Client: Which surface of this bacterial acylphosphatase does the antibody Fv cover?

Consultant: Mainly one face of a helix, the loop leading into it, and a stretch near the C-terminus. All structures here are predicted, and the outcomes are computed from them, not measured.

Client: These are the sequences, numbered sequentially along each chain.

Target: MGAHDGPDEEVAVDGTAAGAGAGGGAGGGVVRRRVVASGLVQGVGFRWSTAREAERLALAGWVRNRPDGSVEASIEGDGRAVQQMLAWLRTGPPGARVDDLRVEDDEEQGVTGFVVQG

Starting design: VH: EVQLLESGGGLVQPGGSLRLSCAASGFTFSDYEMSWVRQAPGKGLEWVSSISFLGRFIYYADSVKGRFTISRDNSKNTLYLQMNSLRAEDTAVYYCARFDSRSDRSGYVLDVWGQGTTVTVSS VL: QAVLTQPASLSASPGASASLTCTLRSGISVGSYNIYWYQQKPGSPPQYLLRYYSDSNKQQGSGVPSRFSGSKDASANAGILLISGLQSEDEADYYCMILQGNYHVFGGGTKLTVL

In silico complex, binder last:
Amino acid sequence: MGAHDGPDEEVAVDGTAAGAGAGGGAGGGVVRRRVVASGLVQGVGFRWSTAREAERLALAGWVRNRPDGSVEASIEGDGRAVQQMLAWLRTGPPGARVDDLRVEDDEEQGVTGFVVQG
Amino acid sequence: EVQLLESGGGLVQPGGSLRLSCAASGFTFSDYEMSWVRQAPGKGLEWVSSISFLGRFIYYADSVKGRFTISRDNSKNTLYLQMNSLRAEDTAVYYCARFDSRSDRSGYVLDVWGQGTTVTVSS
Amino acid sequence: QAVLTQPASLSASPGASASLTCTLRSGISVGSYNIYWYQQKPGSPPQYLLRYYSDSNKQQGSGVPSRFSGSKDASANAGILLISGLQSEDEADYYCMILQGNYHVFGGGTKLTVL
């Protein structure tokens, strides 16, 4: 169950570049991904490091701990930035060990910031 | 020792401007989101503004939107609040506060507060 | 209508318990919010006490004694700060806070007197 800054938050969709590019992450459009990182990923500052990296890459979304010990995130923004974020997530912060990173397309949420949830 | 130290308060006329500073020490400043919270004399706490790690995401209370500007300089470990078009109701102690972004169990907790700097808006 | 309502004052005897309430306005539900609690002594900045969402999702602030605890009363739409075994040093102002989206909303505060 997330914190107050989760499901009750009303956010606007960031402006998207015209979607003239090739499919999947190619053009200048907004790319959205849901990820689940597994391994030694909780208790090591993973969520807050994710928020810092997402801001560095100008990505919106959220990150949370799951009950099964994994970390789940939604990231959205420029396709190149999303690819850079995915590469970062495969390593994580110092002290983390990412054994698996599952990546799926995500439903648009229209967030304008990046939120750490519970 | 983790410390936040505000400065720049003072007496100013209505319509005037002030710039508050908050010097951070004892922690890696760029790892933390920051906030300003104020307290009018004899009154409760009122959130003013928050800023993300690199300053890309910025939020204001409706009461100050358009008049106040929060910013940060991570190379100087300093948080700022530029206050323009000041009004009598802006009279308060202004606190700099840090979000606890290193705890796996924290939400948006303000875990470290400065001592505050006093702003008085009076004709 | 204020988003969060706290009684202006409360008194209790040393050794007793005090129950401080933070009532959310109609239209929002306490069940959906982390309730953050802060203590402020005269002349000092606020200090974080604890956060409560549920019994399995809560956090005690660093160095905060276990006699401080959080809960919720869903029927009253309120967060609760319980202070048991009251000591004279607990005399302070107490603020609750919630996040509405990206906005931090404080209650008006309760002055606790230990007599």
């Amino acid at each position: 169950m997330g914190a107050h800054d989760g499901p009750d938050e009303e956010v606007a969709v960031d402006g998207t570049a015209a979607g003239a590019g090739a499919g999947g992450g190619a053009g200048g459009g907004v790319v959205r991904r849901r990820v689940v990182a597994s391994g030694l990923v909780q208790g090591v500052g993973f969520r807050w490091s994710t928020a810092r990296e997402a801001e560095r890459l100008a990505l919106a979304g959220w990150v949370r701990n799951r009950p099964d010990g994994s970390v789940e995130a939604s990231i959205e923004g420029d396709g190149r930035a999303v690819q850079q974020m995915l590469a970062w997530l495969r390593t994580g912060p110092p002290g983390a060990r990412v054994d698996d990173l599952r990546v799926e397309d995500d439903e648009e949420q229209g967030v304008t910031g990046f939120v750490v949830q519970g | 020792e983790v410390q936040l130290l505000e400065s720049g308060g003072g007496l100013v006329q209505p319509g005037g401007s002030l710039r508050l500073s908050c010097a951070a020490s004892g922690f890696t400043f760029s790892d933390y989101e920051m906030s300003w919270v104020r307290q009018a004399p004899g009154k409760g706490l009122e959130w003013v503004s928050s800023i993300s790690f690199l300053g890309r995401f910025i939020y204001y209370a409706d009461s100050v939107k358009g008049r106040f500007t929060i910013s940060r300089d991570n190379s100087k470990n300093t948080l700022y609040l530029q206050m323009n078009s000041l009004r009598a109701e802006d009279t308060a102690v202004y606190y700099c506060a840090r979000f606890d972004s290193r705890s796996d169990r924290s939400g948006y907790v303000l875990d470290v507060w400065g001592q505050g700097t006093t702003v008085t808006v009076s004709s | 209508q204020a988003v969060l309502t706290q009684p202006a004052s409360l008194s209790a005897s040393p050794g007793a318990s005090a129950s401080l309430t933070c009532t959310l306005r109609s239209g929002i539900s306490v069940g959906s919010y982390n309730i953050y609690w802060y203590q402020q002594k005269p002349g000092s900045p606020p200090q974080y006490l604890l956060r409560y969402y549920s019994d399995s999702n809560k956090q005690q602030g660093s160095g905060v004694p276990s006699r401080f605890s959080g809960s919720k009363d869903a029927s009253a739409n309120a967060g609760i700060l319980l202070i048991s075994g009251l000591q004279s040093e607990d005399e302070a102002d107490y603020y609750c806070m919630i996040l509405q989206g990206n906005y931090h909303v404080f209650g008006g505060g309760t002055k606790l007197t230990v007599l």

The first trial is heavy-chain Y108N. The tyrosine lies against target W48 and V115 and hydrogen-bonds to the V116 backbone. What happens?

Consultant: It ranks better and becomes the baseline. Asparagine keeps that bond and adds one to target D14. The pose shifts, bringing heavy-chain D31 against target W48, so the smaller side chain may allow a better fit.

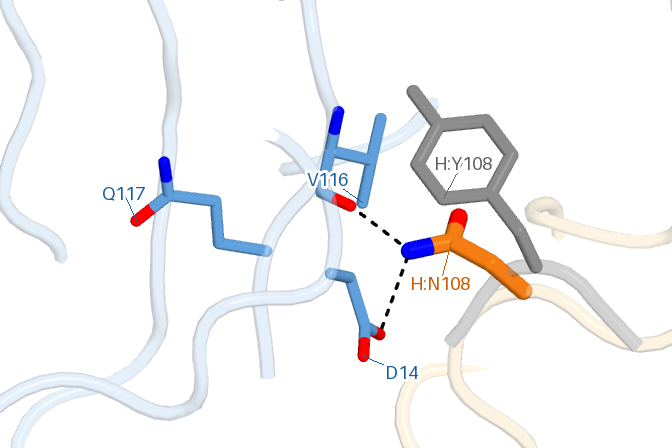
Heavy-chain Y108N near target D14, V116 and Q117, with the old side chain gray, the new orange and target residues blue. These views use one predicted model apiece and draw its polar contacts as dashes; the text counts only contacts that most of the models share.

Client: And heavy-chain L54N/F57K? Both original residues rest on target E55, and the phenylalanine also meets target G113.

Consultant: Predicted binding is far weaker, so the baseline stays. No reliable pose emerges, but these polar replacements may strip away useful hydrophobic packing around target E55.

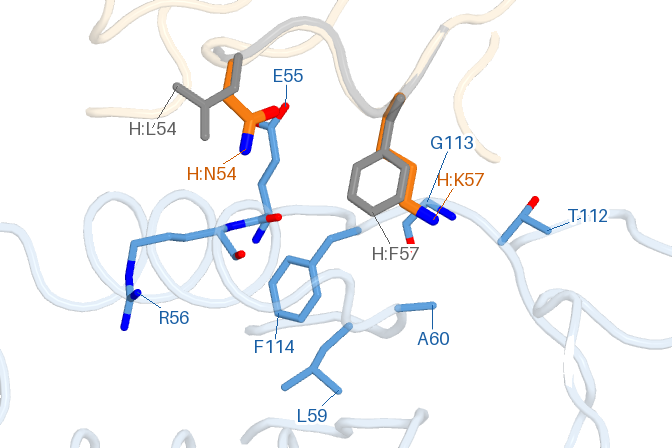
Heavy-chain L54N/F57K on the earlier pose, near target E55, R56 and G113.

Client: What about heavy-chain S30D/G55K? Their backbones currently hydrogen-bond to target R52 and E55, respectively.

Consultant: It ranks far worse, and its placement is uncertain. Although the new charges look complementary, the loop may need glycine's backbone freedom. Neither substitution is tested alone.

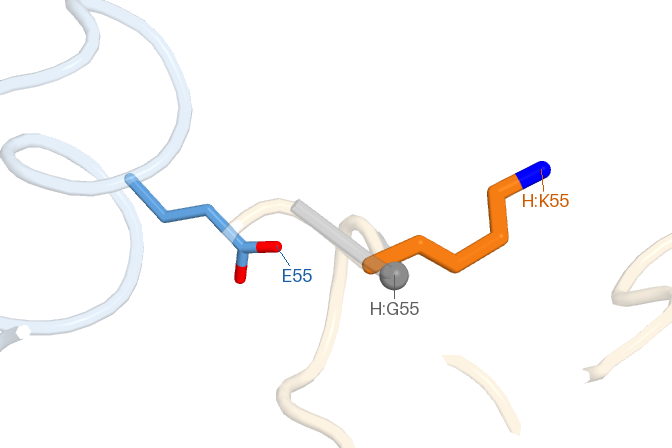
Heavy-chain G55K on the earlier pose, beside target E55.

Client: Next is heavy-chain F53S/R56T with light-chain Y36E. On the target, the phenylalanine covers W48, A51 and R52, the arginine holds E55 and A58, and the tyrosine bonds to D14.

Consultant: The modelled interaction gets much weaker, with no dependable structure. The shorter side chains probably sacrifice helix packing, and glutamate could repel target D14.

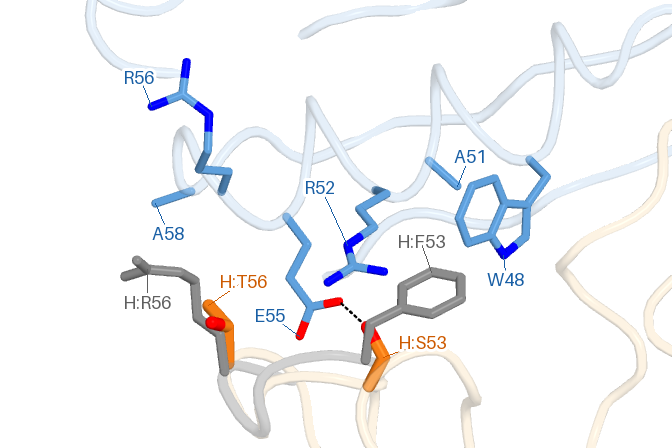
Heavy-chain F53S/R56T with target W48, R52, E55 and A58.

Client: How does heavy-chain R105D with light-chain G101K fare? The arginine has no consistent partner, and the glycine grazes target G15 through A17.

Consultant: It is inferior by the score. Lysine meets target H4 and aspartate brushes target M1, but the binder moves and loses hydrogen bonds to target D14, possibly outweighing those gains.

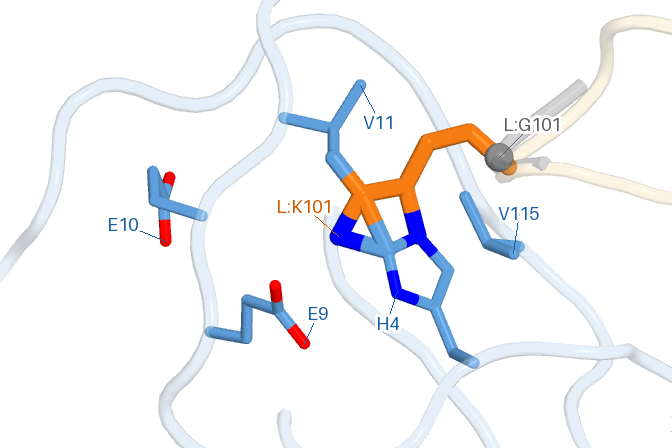
Light-chain G101K near target H4, E9 and E10.

Client: And heavy-chain D31S alone? The aspartate forms a salt bridge with target R52 and contacts target W48.

Consultant: Predicted binding is much weaker. There is no trustworthy pose, but neutral serine cannot form that salt bridge, which suggests the charge pairing matters.

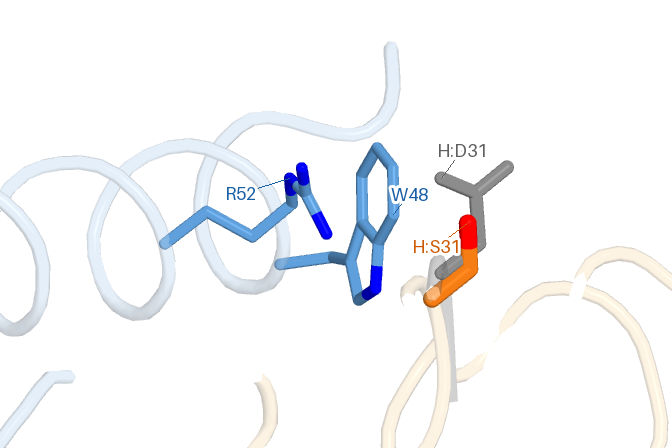
Heavy-chain D31S beside target W48 and R52.

Client: What of heavy-chain Y59T with light-chain Y53M? These tyrosines sit against target G113 and A12, respectively.

Consultant: The pair ranks far worse and cannot be placed reliably. Losing broad aromatic surfaces is a plausible cause, though either substitution could be responsible.

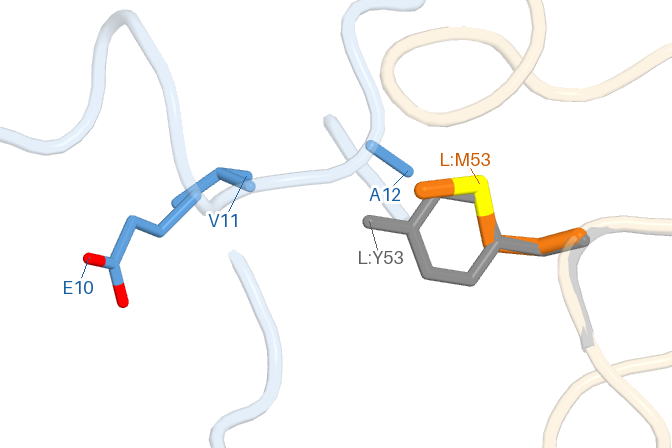
Light-chain Y53M on the earlier pose, near target E10, V11 and A12.

Client: Next is heavy-chain F57W/I58T. The phenylalanine touches target E55 and G113, while the isoleucine makes no lasting contact.

Consultant: The modelled interaction gets stronger, and both substitutions join the baseline. Tryptophan keeps the old partners and also reaches target A60 and T112, while threonine stays unengaged. The larger ring is the likelier contributor, though it isn't isolated. The shifted pose also loses hydrogen bonds to target D14, so those appear dispensable.

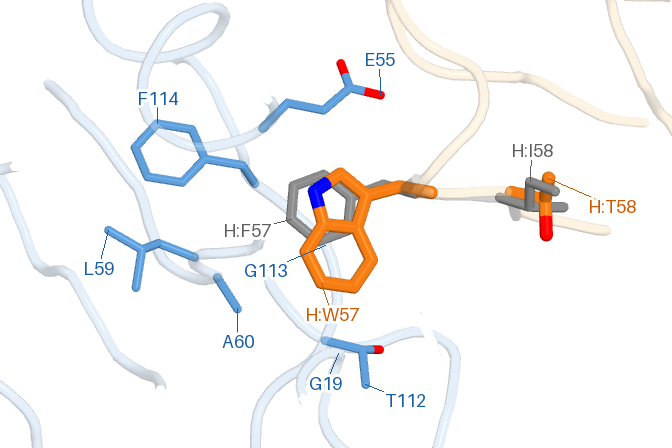
Heavy-chain F57W/I58T with target E55, A60, T112 and G113.

Client: What does heavy-chain R102L do? The arginine leans on target W48.

Consultant: Predicted binding is weaker. Leucine still meets target W48, but the pose changes and light-chain Y53 leaves target A3. Hydrophobicity alone seems insufficient, and arginine's flat end may suit the ring better than a branched chain does.

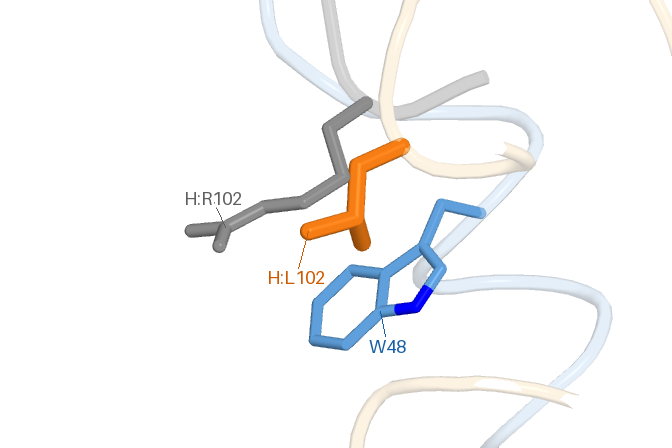
Heavy-chain R102L beside target W48.

Client: And heavy-chain S101G/R102W with light-chain Y33F? The serine skims target W48, the arginine rests on it, and the tyrosine just reaches target H4.

Consultant: This is superior by the score and becomes the baseline. The new tryptophan spans target G45, W48 and S49, glycine's backbone bonds to target R47, and phenylalanine grazes target D5. Heavy-chain E33 and F99 also settle against target W48 as heavy-chain D31 leaves it. A broad ring beside a flexible glycine may help enclose W48, but the contributions can't be separated.

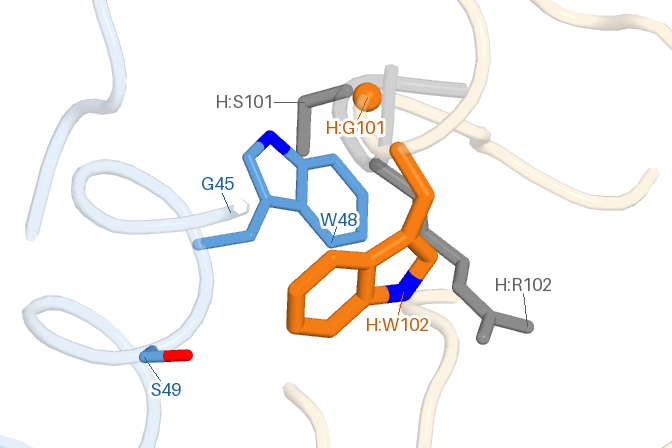
Heavy-chain S101G/R102W with target G45, W48 and S49.

Client: How about heavy-chain F53Y/W102R with light-chain L99H? On the target, the phenylalanine covers W48, A51 and R52, the tryptophan spans G45, W48 and S49, and the leucine brushes D5.

Consultant: It ranks far worse. Tyrosine preserves phenylalanine's contacts, and histidine skims target V13. Arginine retains only target W48, which loses contacts with heavy-chain E33, F99 and N108. That suggests removing the tryptophan is costly, without clearing the other substitutions.

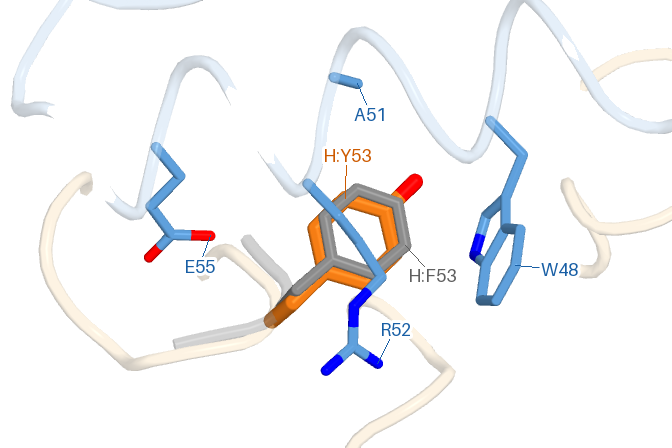
Heavy-chain F53Y with target W48, A51, R52 and E55.

Client: Next is heavy-chain S30W/N108V with light-chain G27F. Only the asparagine has regular partners, hydrogen-bonding to target W48 and the V116 backbone.

Consultant: The modelled interaction gets far weaker. Tryptophan reaches target R52, and phenylalanine finds no stable partner. Valine touches target W48 and V116, but its side chain cannot hydrogen-bond, which may explain part of the drop.

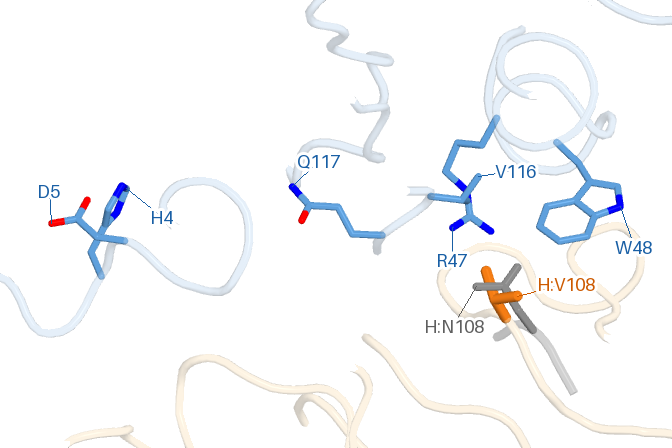
Heavy-chain N108V near target R47, W48 and V116.

Client: And heavy-chain F53D/R56K with light-chain Y103S? The phenylalanine lies across target W48, A51 and R52, the arginine bonds to target E55's backbone, and the tyrosine has no persistent contact.

Consultant: By the score it is far inferior, with no credible pose. Aspartate probably forfeits ring packing while putting negative charge near target E55, and lysine may not reproduce arginine's hydrogen bonding.

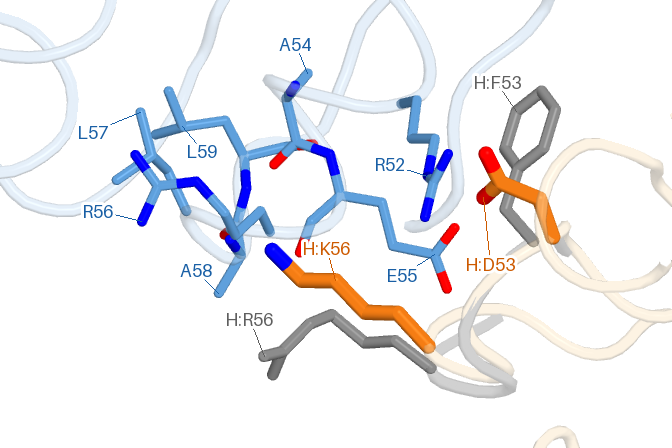
Heavy-chain F53D/R56K on the earlier pose, near target R52, E55 and A58.

Client: What about heavy-chain S52K/D100W with light-chain N102L? The serine hydrogen-bonds to target E55, the aspartate grazes target W48, and the asparagine brushes target F114 and V115.

Consultant: Predicted binding is far weaker, and the arrangement is unresolved. Lysine and tryptophan might crowd the loops around target E55 and W48, but no contacts confirm this.

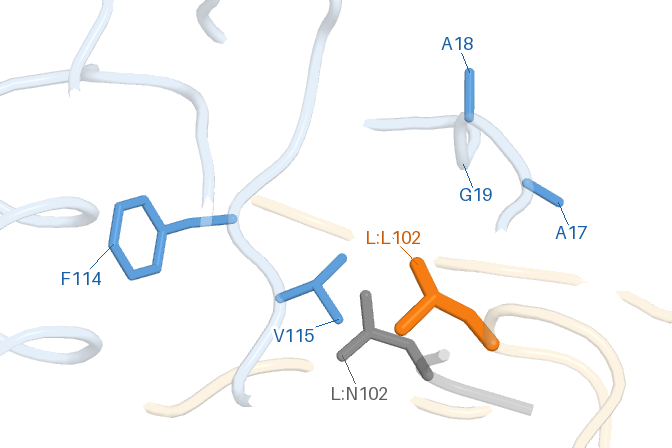
Light-chain N102L near target A18, F114 and V115.

Client: And heavy-chain D31M with light-chain N34R? The aspartate pairs with target R52, and the asparagine hydrogen-bonds to target D5.

Consultant: It ranks much worse. Methionine only skims target W48 and R52, while the new arginine sits near positively charged target R47, which loses its backbone hydrogen bond with heavy-chain R105. The missing salt bridge and added repulsion could both contribute.

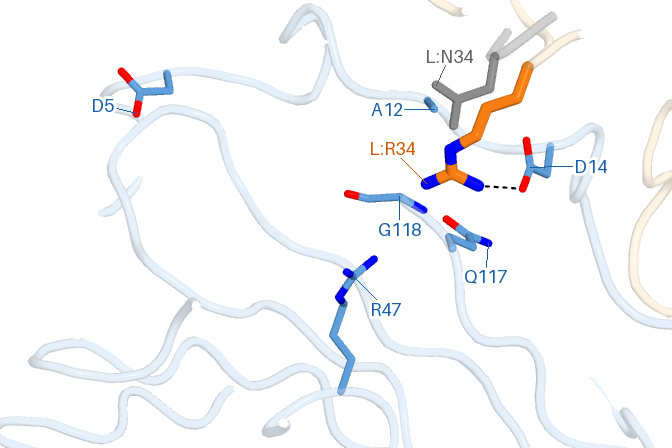
Light-chain N34R near target D5, D14 and R47.

Client: Which design ranks best overall?

Consultant: The one carrying heavy-chain F57W/I58T/S101G/R102W/Y108N and light-chain Y33F. It ranks far better than the start, and its interface is confidently predicted.

Its sequence: VH: EVQLLESGGGLVQPGGSLRLSCAASGFTFSDYEMSWVRQAPGKGLEWVSSISFLGRWTYYADSVKGRFTISRDNSKNTLYLQMNSLRAEDTAVYYCARFDGWSDRSGNVLDVWGQGTTVTVSS VL: QAVLTQPASLSASPGASASLTCTLRSGISVGSFNIYWYQQKPGSPPQYLLRYYSDSNKQQGSGVPSRFSGSKDASANAGILLISGLQSEDEADYYCMILQGNYHVFGGGTKLTVL

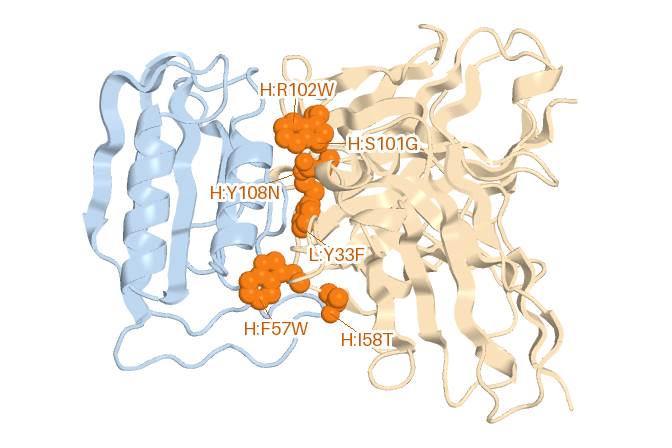
The whole final complex, with the target pale blue, the binder pale orange and side chains that differ from the start as orange spheres.

Client: So what does this target want from a binder?

Consultant: The predictions favor heavy-chain loops that surround target W48 and E55. Around E55, they favor hydrogen bonds from heavy-chain S52 and the backbone of heavy-chain residues 53 through 56, with G55 retained. They favor aromatic packing from heavy-chain F53 on the helix, W102 beside target W48, and heavy-chain W57 and Y59 near target G113.

They also favor specific polar partners: acidic heavy-chain D31 for target R52, and compact, hydrogen-bonding heavy-chain N108 for target W48 and V116. Those preferences have support from single substitutions, while the others rest mainly on grouped trials and modelled contacts.

The predictions argue against neutralizing heavy-chain D31, trading the contacting heavy-chain rings at 53, 57, 59 and 102 for small or charged residues, forcing lysine into the loop around target E55, or placing light-chain positive charge beside target R47.